# Shaping a nanobody against a Xenorhabdus VRR-NUC domain protein

The surface this nanobody covers on its target, a VRR-NUC domain-containing protein from Xenorhabdus, consists of a short stretch of helix and a long loop near the C-terminus. The helix presents leucines and an asparagine, while the loop mixes hydrophobic and charged side chains with exposed backbone.

Target sequence: MARTPESKVKEQVDSLLAHVGAYVLTPTTGGFGRSGHADKICCVPDKQGGQGSFLAVEVKAGKNKPTALQCRRLLSALNAGAYAAVVNETNLSVFQTWLDTIHNGTLDGPRYLLPKGITLSVNTKVGR

Starting nanobody: EVQLVESGGGLVQAGGSLRLSCVASGISLIDRGIAWYRQPPGNERDWVATILDDYTNYADSVKGRFTVSRDNAKNTLYLQMNSLEPEDTATYYCWDNSYRIWGQGTLVTVSS

The predicted pose of the binder on its target:
């Protein structure tokens, strides 16, 4: 059976998360409901033995964008002090480097990562 | 053409305040992840602050002194800098994550 492009990206993300020793949960996103939870909920260990970092990862293929609910969930995680990423084919290598900086405790930058051309768009007040 | 143009830099005495602006053209700032970086003389660019929707975050060195905000009607990002110190001297840049572009920068000099 053919794997979807998104499934291929998820496998690569899993490999990168495993490489840094992250504890990973994959919430159910089954067909009868879309909860808007990120595809992966992770704890990234601190290489120096400090406190791990909570990370939410949303995986997309091609030019597909997170839904409004997915964006809200990612923003909620960020506002709670977590890290958040949207990962597709175009930013896997950047995600690897960014993830390494979290693991090493050397990140000097935003706690989120987005592919080029992707924004976090939420339906704010119009049409709610 | 997508452009970011910073302004508002200048010479200010320690303890003073300054507000920087970053005006975007060719793109809307609504719901974008935009950040401020700074480059001290002879050094690398350092992250300063980020805004993404209602999320804001700051480098430890500026937390409590700097505030990032935006005015969507003016398509403008602001950095309010209070209690300035000589170590805040740098060229300040805004950066758009979506297009991976920098502005030209605006120089802030804080004298002792």
């Amino acid at each position: 059976m053919a794997r979807t492009p998104e499934s291929k990206v998820k496998e690569q993300v899993d490999s990168l998360l495993a490489h840094v020793g992250a504890y990973v949960l994959t919430p159910t996103t089954g067909g009868f409901g879309r909860s808007g939870h990120a595809d992966k909920i992770c704890c990234v260990p601190d290489k120096q033995g400090g406190q791990g970092s909570f990370l939410a990862v949303e995986v997309k293929a091609g030019k597909n964008k997170p839904t409004a609910l997915q964006c809200r969930r990612l923003l909620s995680a960020l506002n709670a002090g977590a890290y958040a990423a949207v990962v597709n084919e175009t930013n896997l290598s950047v995600f690897q480097t960014w993830l390494d900086t979290i693991h090493n405790g050397t990140l000097d930058g935003p706690r989120y990562l987005l592919p080029k051309g992707i924004t976090l768009s939420v339906n704010t007040k119009v049409g709610r | 053409e997508v452009q970011l143009v910073e302004s508002g830099g200048g010479l200010v005495q320690a303890g003073g305040s300054l507000r920087l602006s970053c005006v975007a053209s060719g793109i809307s700032l609504i719901d974008r992840g935009i950040a401020w970086y700074r480059q001290p003389p002879g050094n690398e660019r350092d992250w300063v602050a980020t805004i993404l929707d209602d999320y804001t975050n700051y480098a430890d060195s500026v937390k409590g002194r700097f505030t990032v905000s935006r005015d969507n009607a003016k398509n403008t990002l602001y950095l309010q800098m209070n209690s300035l110190e000589p170590e805040d001297t740098a060229t300040y840049y805004c950066w758009d994550n979506s297009y991976r572009i920098w502005g030209q920068g605006t120089l802030v000099t804080v004298s002792s």

All structures and effects described here come from computational prediction, not measurement. Residues are numbered sequentially along each chain, without an antibody numbering scheme. Each design makes swaps in the baseline, the best nanobody so far, and is compared with it.

## The CDRs along the helix and loop

Design 1 combines D31P in CDR1 with L52I in CDR2. The binder's D31 rests against target S121, and its L52 lies among target L75, Y112 and L120. Predicted affinity falls sharply. The nanobody has no reliable placement, so new contacts cannot be read. Proline may strain the loop, or the β-branched isoleucine may fit poorly where leucine sat.

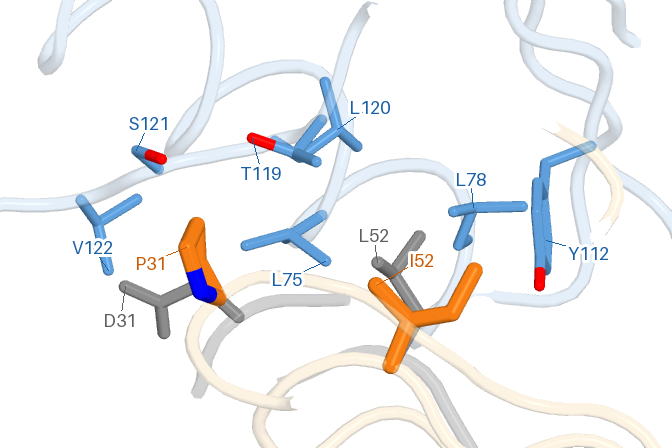
L52I and D31P are laid onto the earlier pose near target L75, Y112, L120 and S121, with old side chains gray, new ones orange and target residues blue. Each close-up shows one of several predicted models, with close polar atoms joined by dashes; the text follows the consensus of the predictions, so the two can differ.

Design 2 pairs Y55W with S98R. In CDR2, Y55 lies against L78 and N79 of the target helix, while S98 in CDR3 shares a backbone hydrogen bond with target G117. The pair is predicted to destabilize the complex greatly, and no dependable binding mode emerges. Both replacements are larger, so crowding at either site is plausible.

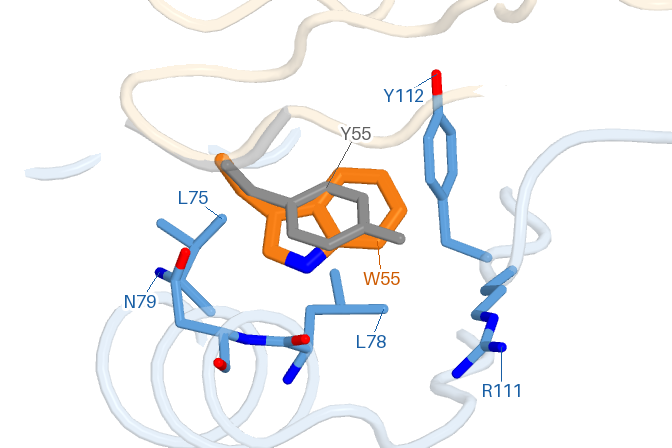
Y55W is overlaid on the earlier pose beside target L78, N79 and Y112.

Design 3 changes the same contacts with the target helix and G117, using Y55H and S98K. The result is a large predicted loss, again with an uncertain pose. Histidine offers the helix a more polar ring, and lysine may be unwelcome near target K116. Either could be responsible.

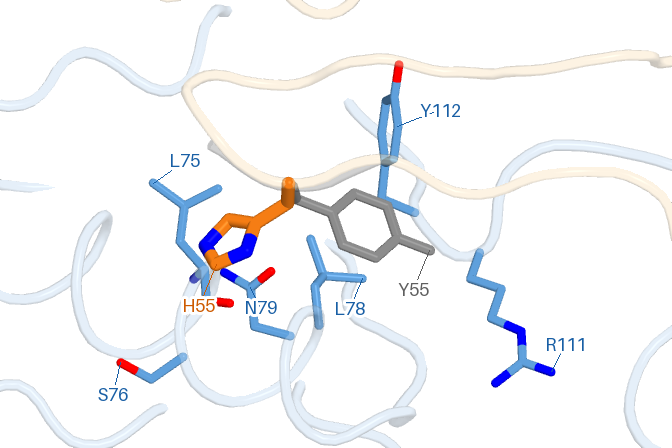
Y55H is superimposed on the earlier pose near target L75, L78 and N79.

## CDR3 beside the target loop

Design 4 makes the single swap N97I, at a residue that only grazes target L114. Computed binding goes down, and the nanobody cannot be placed with confidence. So faint a contact does not explain the loss, although asparagine may help maintain the shape of CDR3.

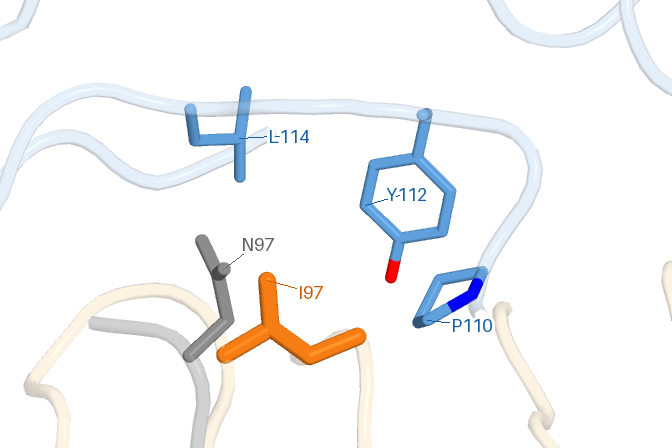
N97I appears with target P110, Y112 and L114.

In design 5, N97Y replaces that asparagine, and D53G removes a CDR2 side chain that touches target L75. The predicted effect is strongly negative, leaving the pose unresolved. A bulky residue at 97 may again be a problem, but glycine could also loosen CDR2.

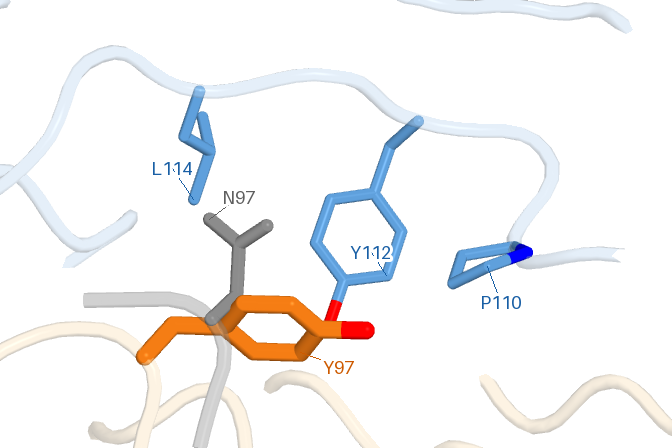
N97Y is shown near target P110, Y112 and L114.

Design 6 introduces Y99D, where the tyrosine makes only glancing contact with target K116. Predicted affinity rises, and this design becomes the baseline. The aspartate touches K116 just as lightly, so direct contacts do not account for the gain. A reasonable inference is that its negative charge suits the nearby lysine, since electrostatic attraction does not require close packing.

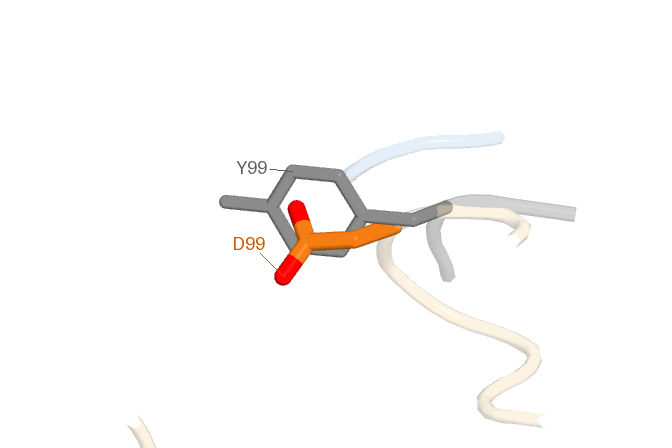
Y99D is shown with no target residue close enough to be drawn.

## Along the backbone of the target loop

Design 7 adds S28D and N57Q. The binder's S28 has no consistent target contact, and its N57 just brushes target R111. Computed binding goes up, and both swaps join Y99D in the baseline.

Q57 now hydrogen bonds to the backbone of target G109 and R111 and lies against P110 and R111, although binder Y55 loses a contact with target Y112. Glutamine is one methylene longer than asparagine, which probably brings its amide within reach of the loop. D28 still has no steady partner, making Q57 the likelier source of the gain, but neither swap is tested alone.

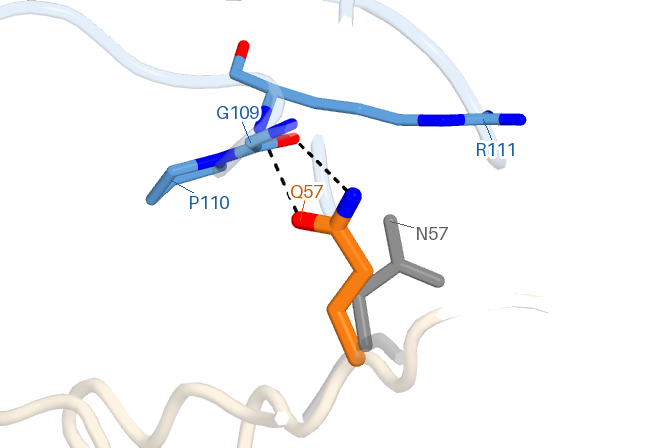
N57Q is drawn beside target G109, P110 and R111.

Design 8 tests S98N at the residue whose backbone pairs with target G117. Predicted affinity is essentially unchanged, and the baseline keeps serine. Asparagine preserves that bond, nestles against G117 and hydrogen bonds to the backbone of target I118. The backbone of binder D31 also gains a bond to target T119. These additions may merely repay the cost of taking polar groups out of water.

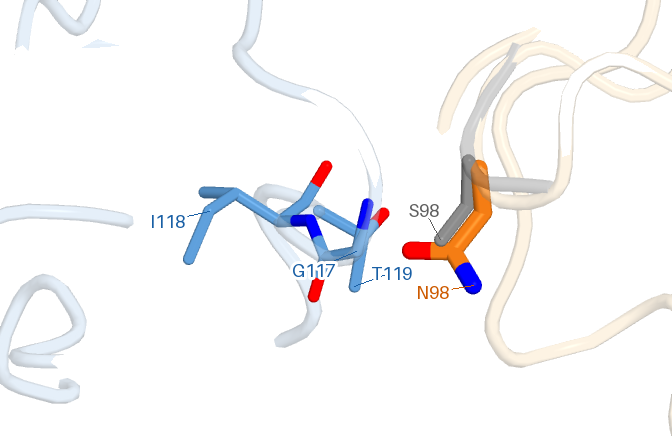
S98N appears alongside target G117, I118 and T119.

## The helix contacts and the flanking CDRs

Design 9 joins Y55G, which removes the ring lying on target L78 and N79, to D99S, which removes the charge near target K116. Computed binding drops steeply, and no trustworthy pose remains. Lost packing, a more flexible CDR2 and weaker electrostatic attraction could all contribute.

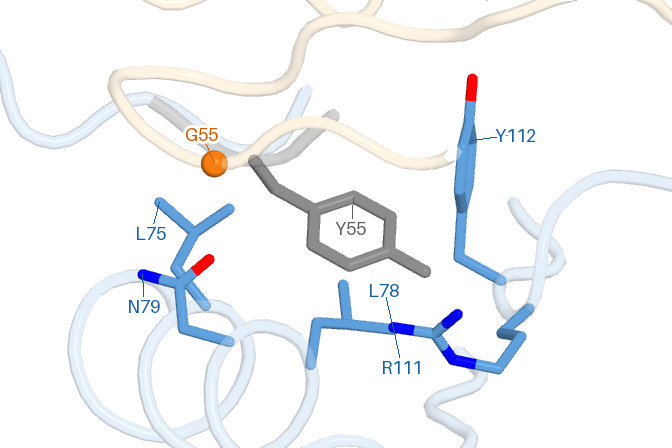
Y55G is shown opposite target L78, N79 and Y112.

Design 10 combines D53L, at a contact with target L75, and S98N, at the backbone bond to target G117. The predicted effect is neutral, so neither is kept. L53 reaches target L120 as well as L75, and N98 repeats its earlier contacts. Binder D31 gains a backbone bond with target L120, and binder Y55 regains target Y112. Leucine seems a natural match for these hydrophobic neighbors, yet the added contacts bring no evident benefit.

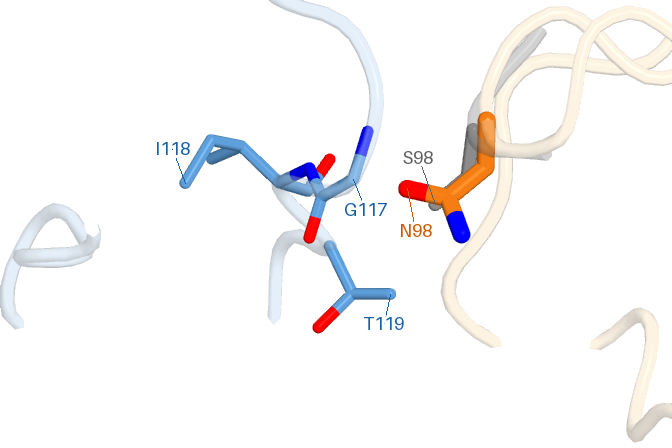
S98N, made here with D53L, is shown with target G117, I118 and T119.

Design 11 couples S98N, beside target G117, with I30L, where the CDR1 isoleucine leans on target V126. Computed binding stays about level, and the baseline stands. L30 trades the V126 contact for a hydrogen bond from its backbone to target S121, while N98 behaves as before. Binder D31 leaves target S121 and bonds through its backbone to T119, and binder Y55 touches target Y112. CDR1 appears able to settle in several comparable ways.

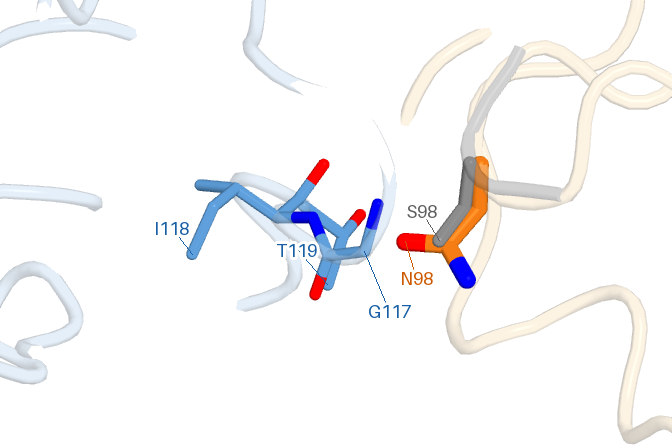
S98N, made here with I30L, is drawn near target G117, I118 and T119.

Design 12 makes I30T at the contact with target V126 and D99E at the light touch on target K116. There is no appreciable predicted gain or loss, and neither swap is adopted. T30 has no lasting contact, which suggests that the V126 interaction is dispensable. E99 still only skims K116, consistent with charge mattering more than exact length.

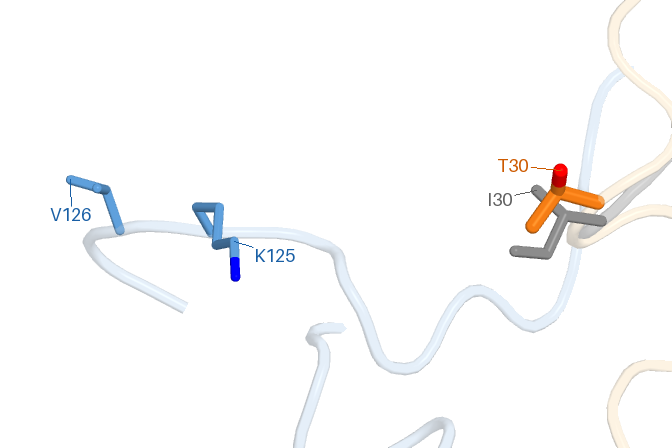
I30T is shown with target K125 and V126.

## CDR2 against the target helix

Design 13 brings together R32H and Y55V. In the baseline, R32 scarcely reaches target T119, whereas Y55 covers target L78 and N79. Predicted affinity falls. H32 settles against T119, the backbone of binder D31 bonds to that same threonine, and V55 still meets both helix residues.

However, hydrogen bonds disappear between binder T50 and target Y112, which now simply touch, between binder D54 and target N79, and between binder Q57 and target G109. The smaller valine may support the surrounding CDR2 less well, though a contribution from R32H cannot be excluded.

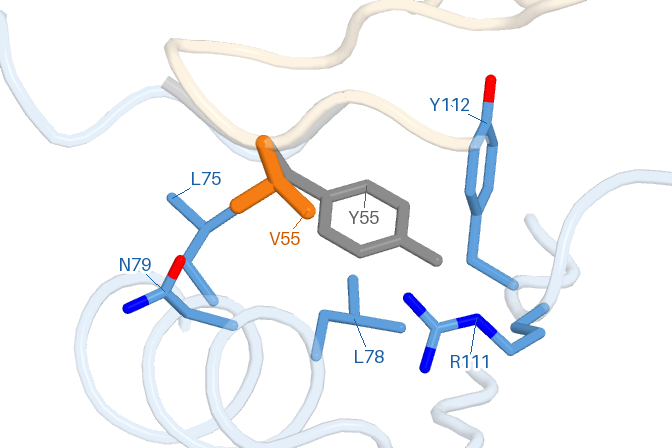
Y55V appears near target L78, N79 and Y112.

Design 14 changes only the tyrosine on target L78 and N79, through Y55D. This swap is predicted to destabilize the complex severely. Aspartate keeps contact with L78 and forms a salt bridge to target R111, but it loses N79, and the same hydrogen bonds from binder T50, D54 and Q57 vanish. Here the loss belongs to position 55 alone. A charge pair apparently cannot replace a broad ring that covers a leucine and may hold its neighbors in place.

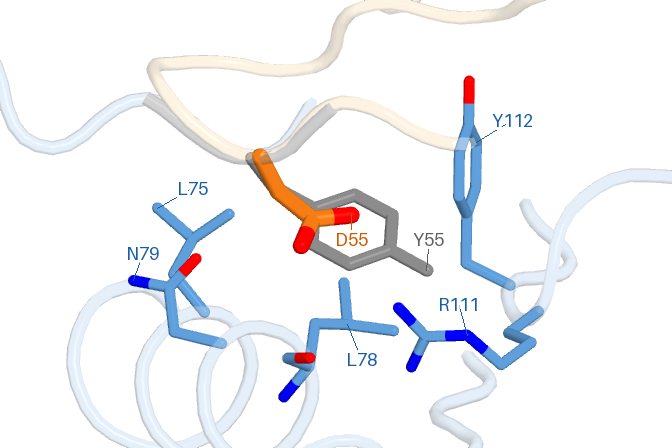
Y55D is drawn with target L78, N79 and R111.

Design 15 combines Y55W, at that helix contact, with R100Y. The binder's R100 hydrogen bonds to the backbone of target L114 and lies along K116. A large predicted loss follows. Y100 retains both interactions, while W55 bonds to the backbone of target L78 and spreads over L78, N79, R111 and Y112. Even so, binder T50 and D54 lose their hydrogen bonds to target Y112 and N79. The larger ring may displace its neighbors, or arginine may supply something at 100 that the contacts do not reveal.

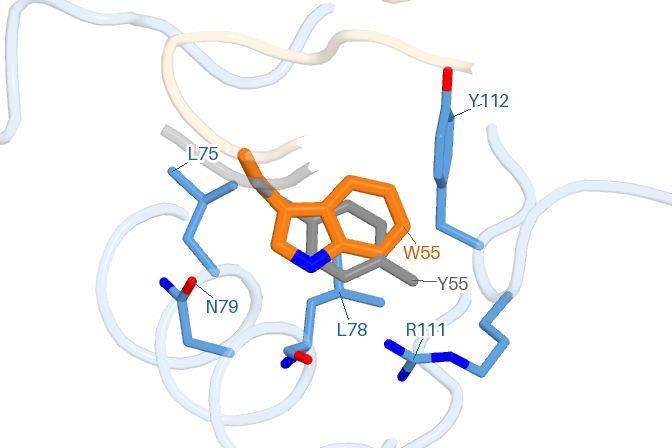
Y55W is shown among target L78, N79, R111 and Y112.

## Where the helix meets the loop

Design 16 makes Q57Y, replacing the glutamine that bonds to the backbone of target G109 and R111 and rests on P110. Predicted affinity falls a long way, and the binding mode becomes uncertain. A rigid aromatic side chain probably cannot reproduce the fit of a slender, flexible one tipped with an amide.

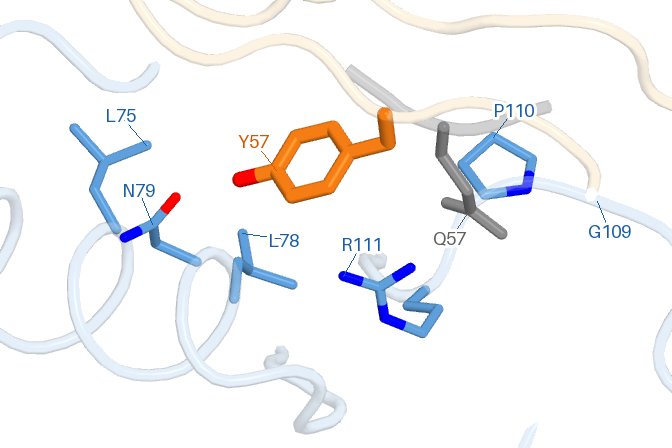
Q57Y appears near target L78, G109, P110 and R111.

Design 17 makes the same Q57Y swap at the target loop together with G33N, where the CDR1 glycine lies just within reach of target Y112. The predicted effect is again strongly negative. The nanobody shifts, and Y57 meets target L78 instead of the loop. N33 contacts target T119 and L120 and bonds to the L120 backbone.

Binder D31, T50 and L52 lose contact with target S121, P110 and L120, respectively, while binder T50, D53 and Y55 pick up target Y112, S121 and L75. This rearrangement seems a poor substitute for the glutamine's backbone bonds.

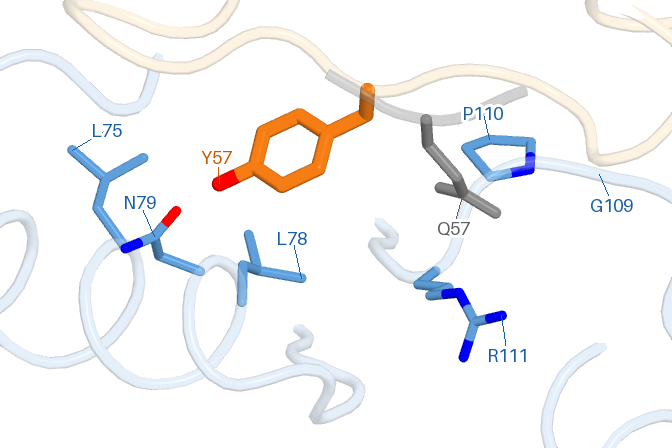
Q57Y, made here with G33N, is shown with target L78, N79, P110 and R111.

Design 18 pairs L52T with Y55F. The leucine touches target L75, Y112 and L120, and the tyrosine touches target L78 and N79. Computed binding holds roughly steady, leaving the baseline in place. T52 keeps only Y112, while F55 spans target L78, N79, R111 and Y112, and the backbone of binder D31 bonds to target T119. The ring at 55 thus appears more important than its hydroxyl, although a gain from one swap could mask a loss from the other.

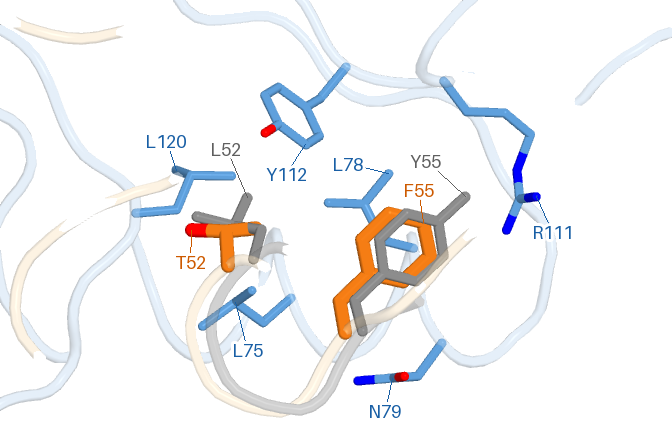
Y55F and L52T are drawn with target L75, L78, N79, Y112 and L120.

Design 19 combines I30T, at the contact with target V126, and Y55A, at the contact with target L78 and N79. Computed binding goes down sharply. T30 has no stable partner, and A55 hardly reaches the helix. Binder T50 and Q57 lose their hydrogen bonds to target Y112 and G109, and binder K63 approaches the similarly charged target R111. Because I30T is tolerated alongside D99E, the missing ring is the more likely cause.

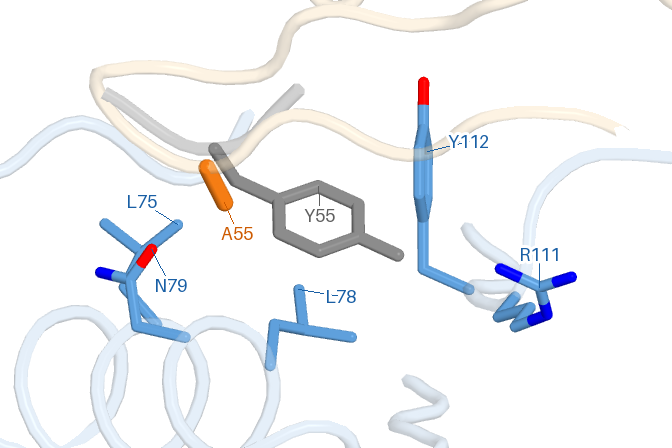
Y55A is shown near target L78, N79, R111 and Y112.

## The whole interface

The best design overall is design 7, which carries S28D, N57Q and Y99D. Its predicted binding is far better than that of the starting nanobody, and its interface is modelled with confidence.

Final nanobody: EVQLVESGGGLVQAGGSLRLSCVASGIDLIDRGIAWYRQPPGNERDWVATILDDYTQYADSVKGRFTVSRDNAKNTLYLQMNSLEPEDTATYYCWDNSDRIWGQGTLVTVSS

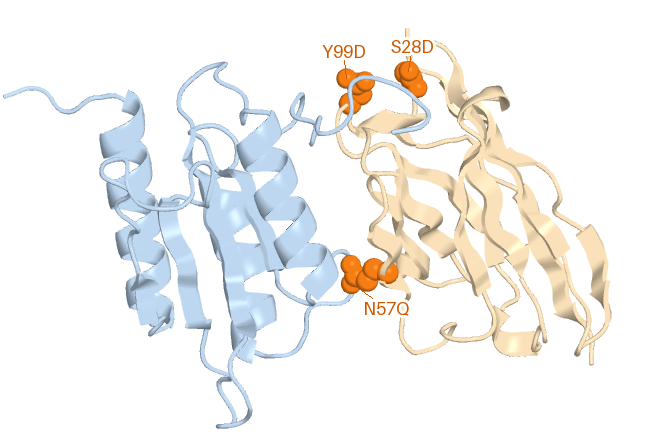
The whole final complex shows the target in pale blue and the binder in pale orange, with the S28D, N57Q and Y99D side chains as orange spheres.

The predictions favor a binder whose CDR2 bridges the target's helix and loop. Binder position 55 is best served by a six-membered aromatic ring against target L78 and N79: tyrosine, or phenylalanine in the one pairing tested. Position 57 favors glutamine, whose amide reaches the backbone of target G109 and R111. Around them, binder W47 and T50 rest on target P110, binder T50 and D54 hydrogen bond to target Y112 and N79, and binder L52 meets target L75, Y112 and L120.

In CDR3, the predictions favor an acidic residue at 99 near target K116, serine or asparagine at 98 beside target G117, and the original N97 and R100. Binder positions 30 and 53 appear to allow some variation.

The swaps to avoid most clearly are aspartate at 55, tyrosine at 57 and isoleucine at 97. Paired swaps also cast doubt on small residues, histidine or tryptophan at 55, on long basic residues at 98, and on D31P with L52I. On this surface, extra contacts alone often leave predicted affinity no higher, and the favored designs keep both the ring against the helix and the hydrogen bonds around it.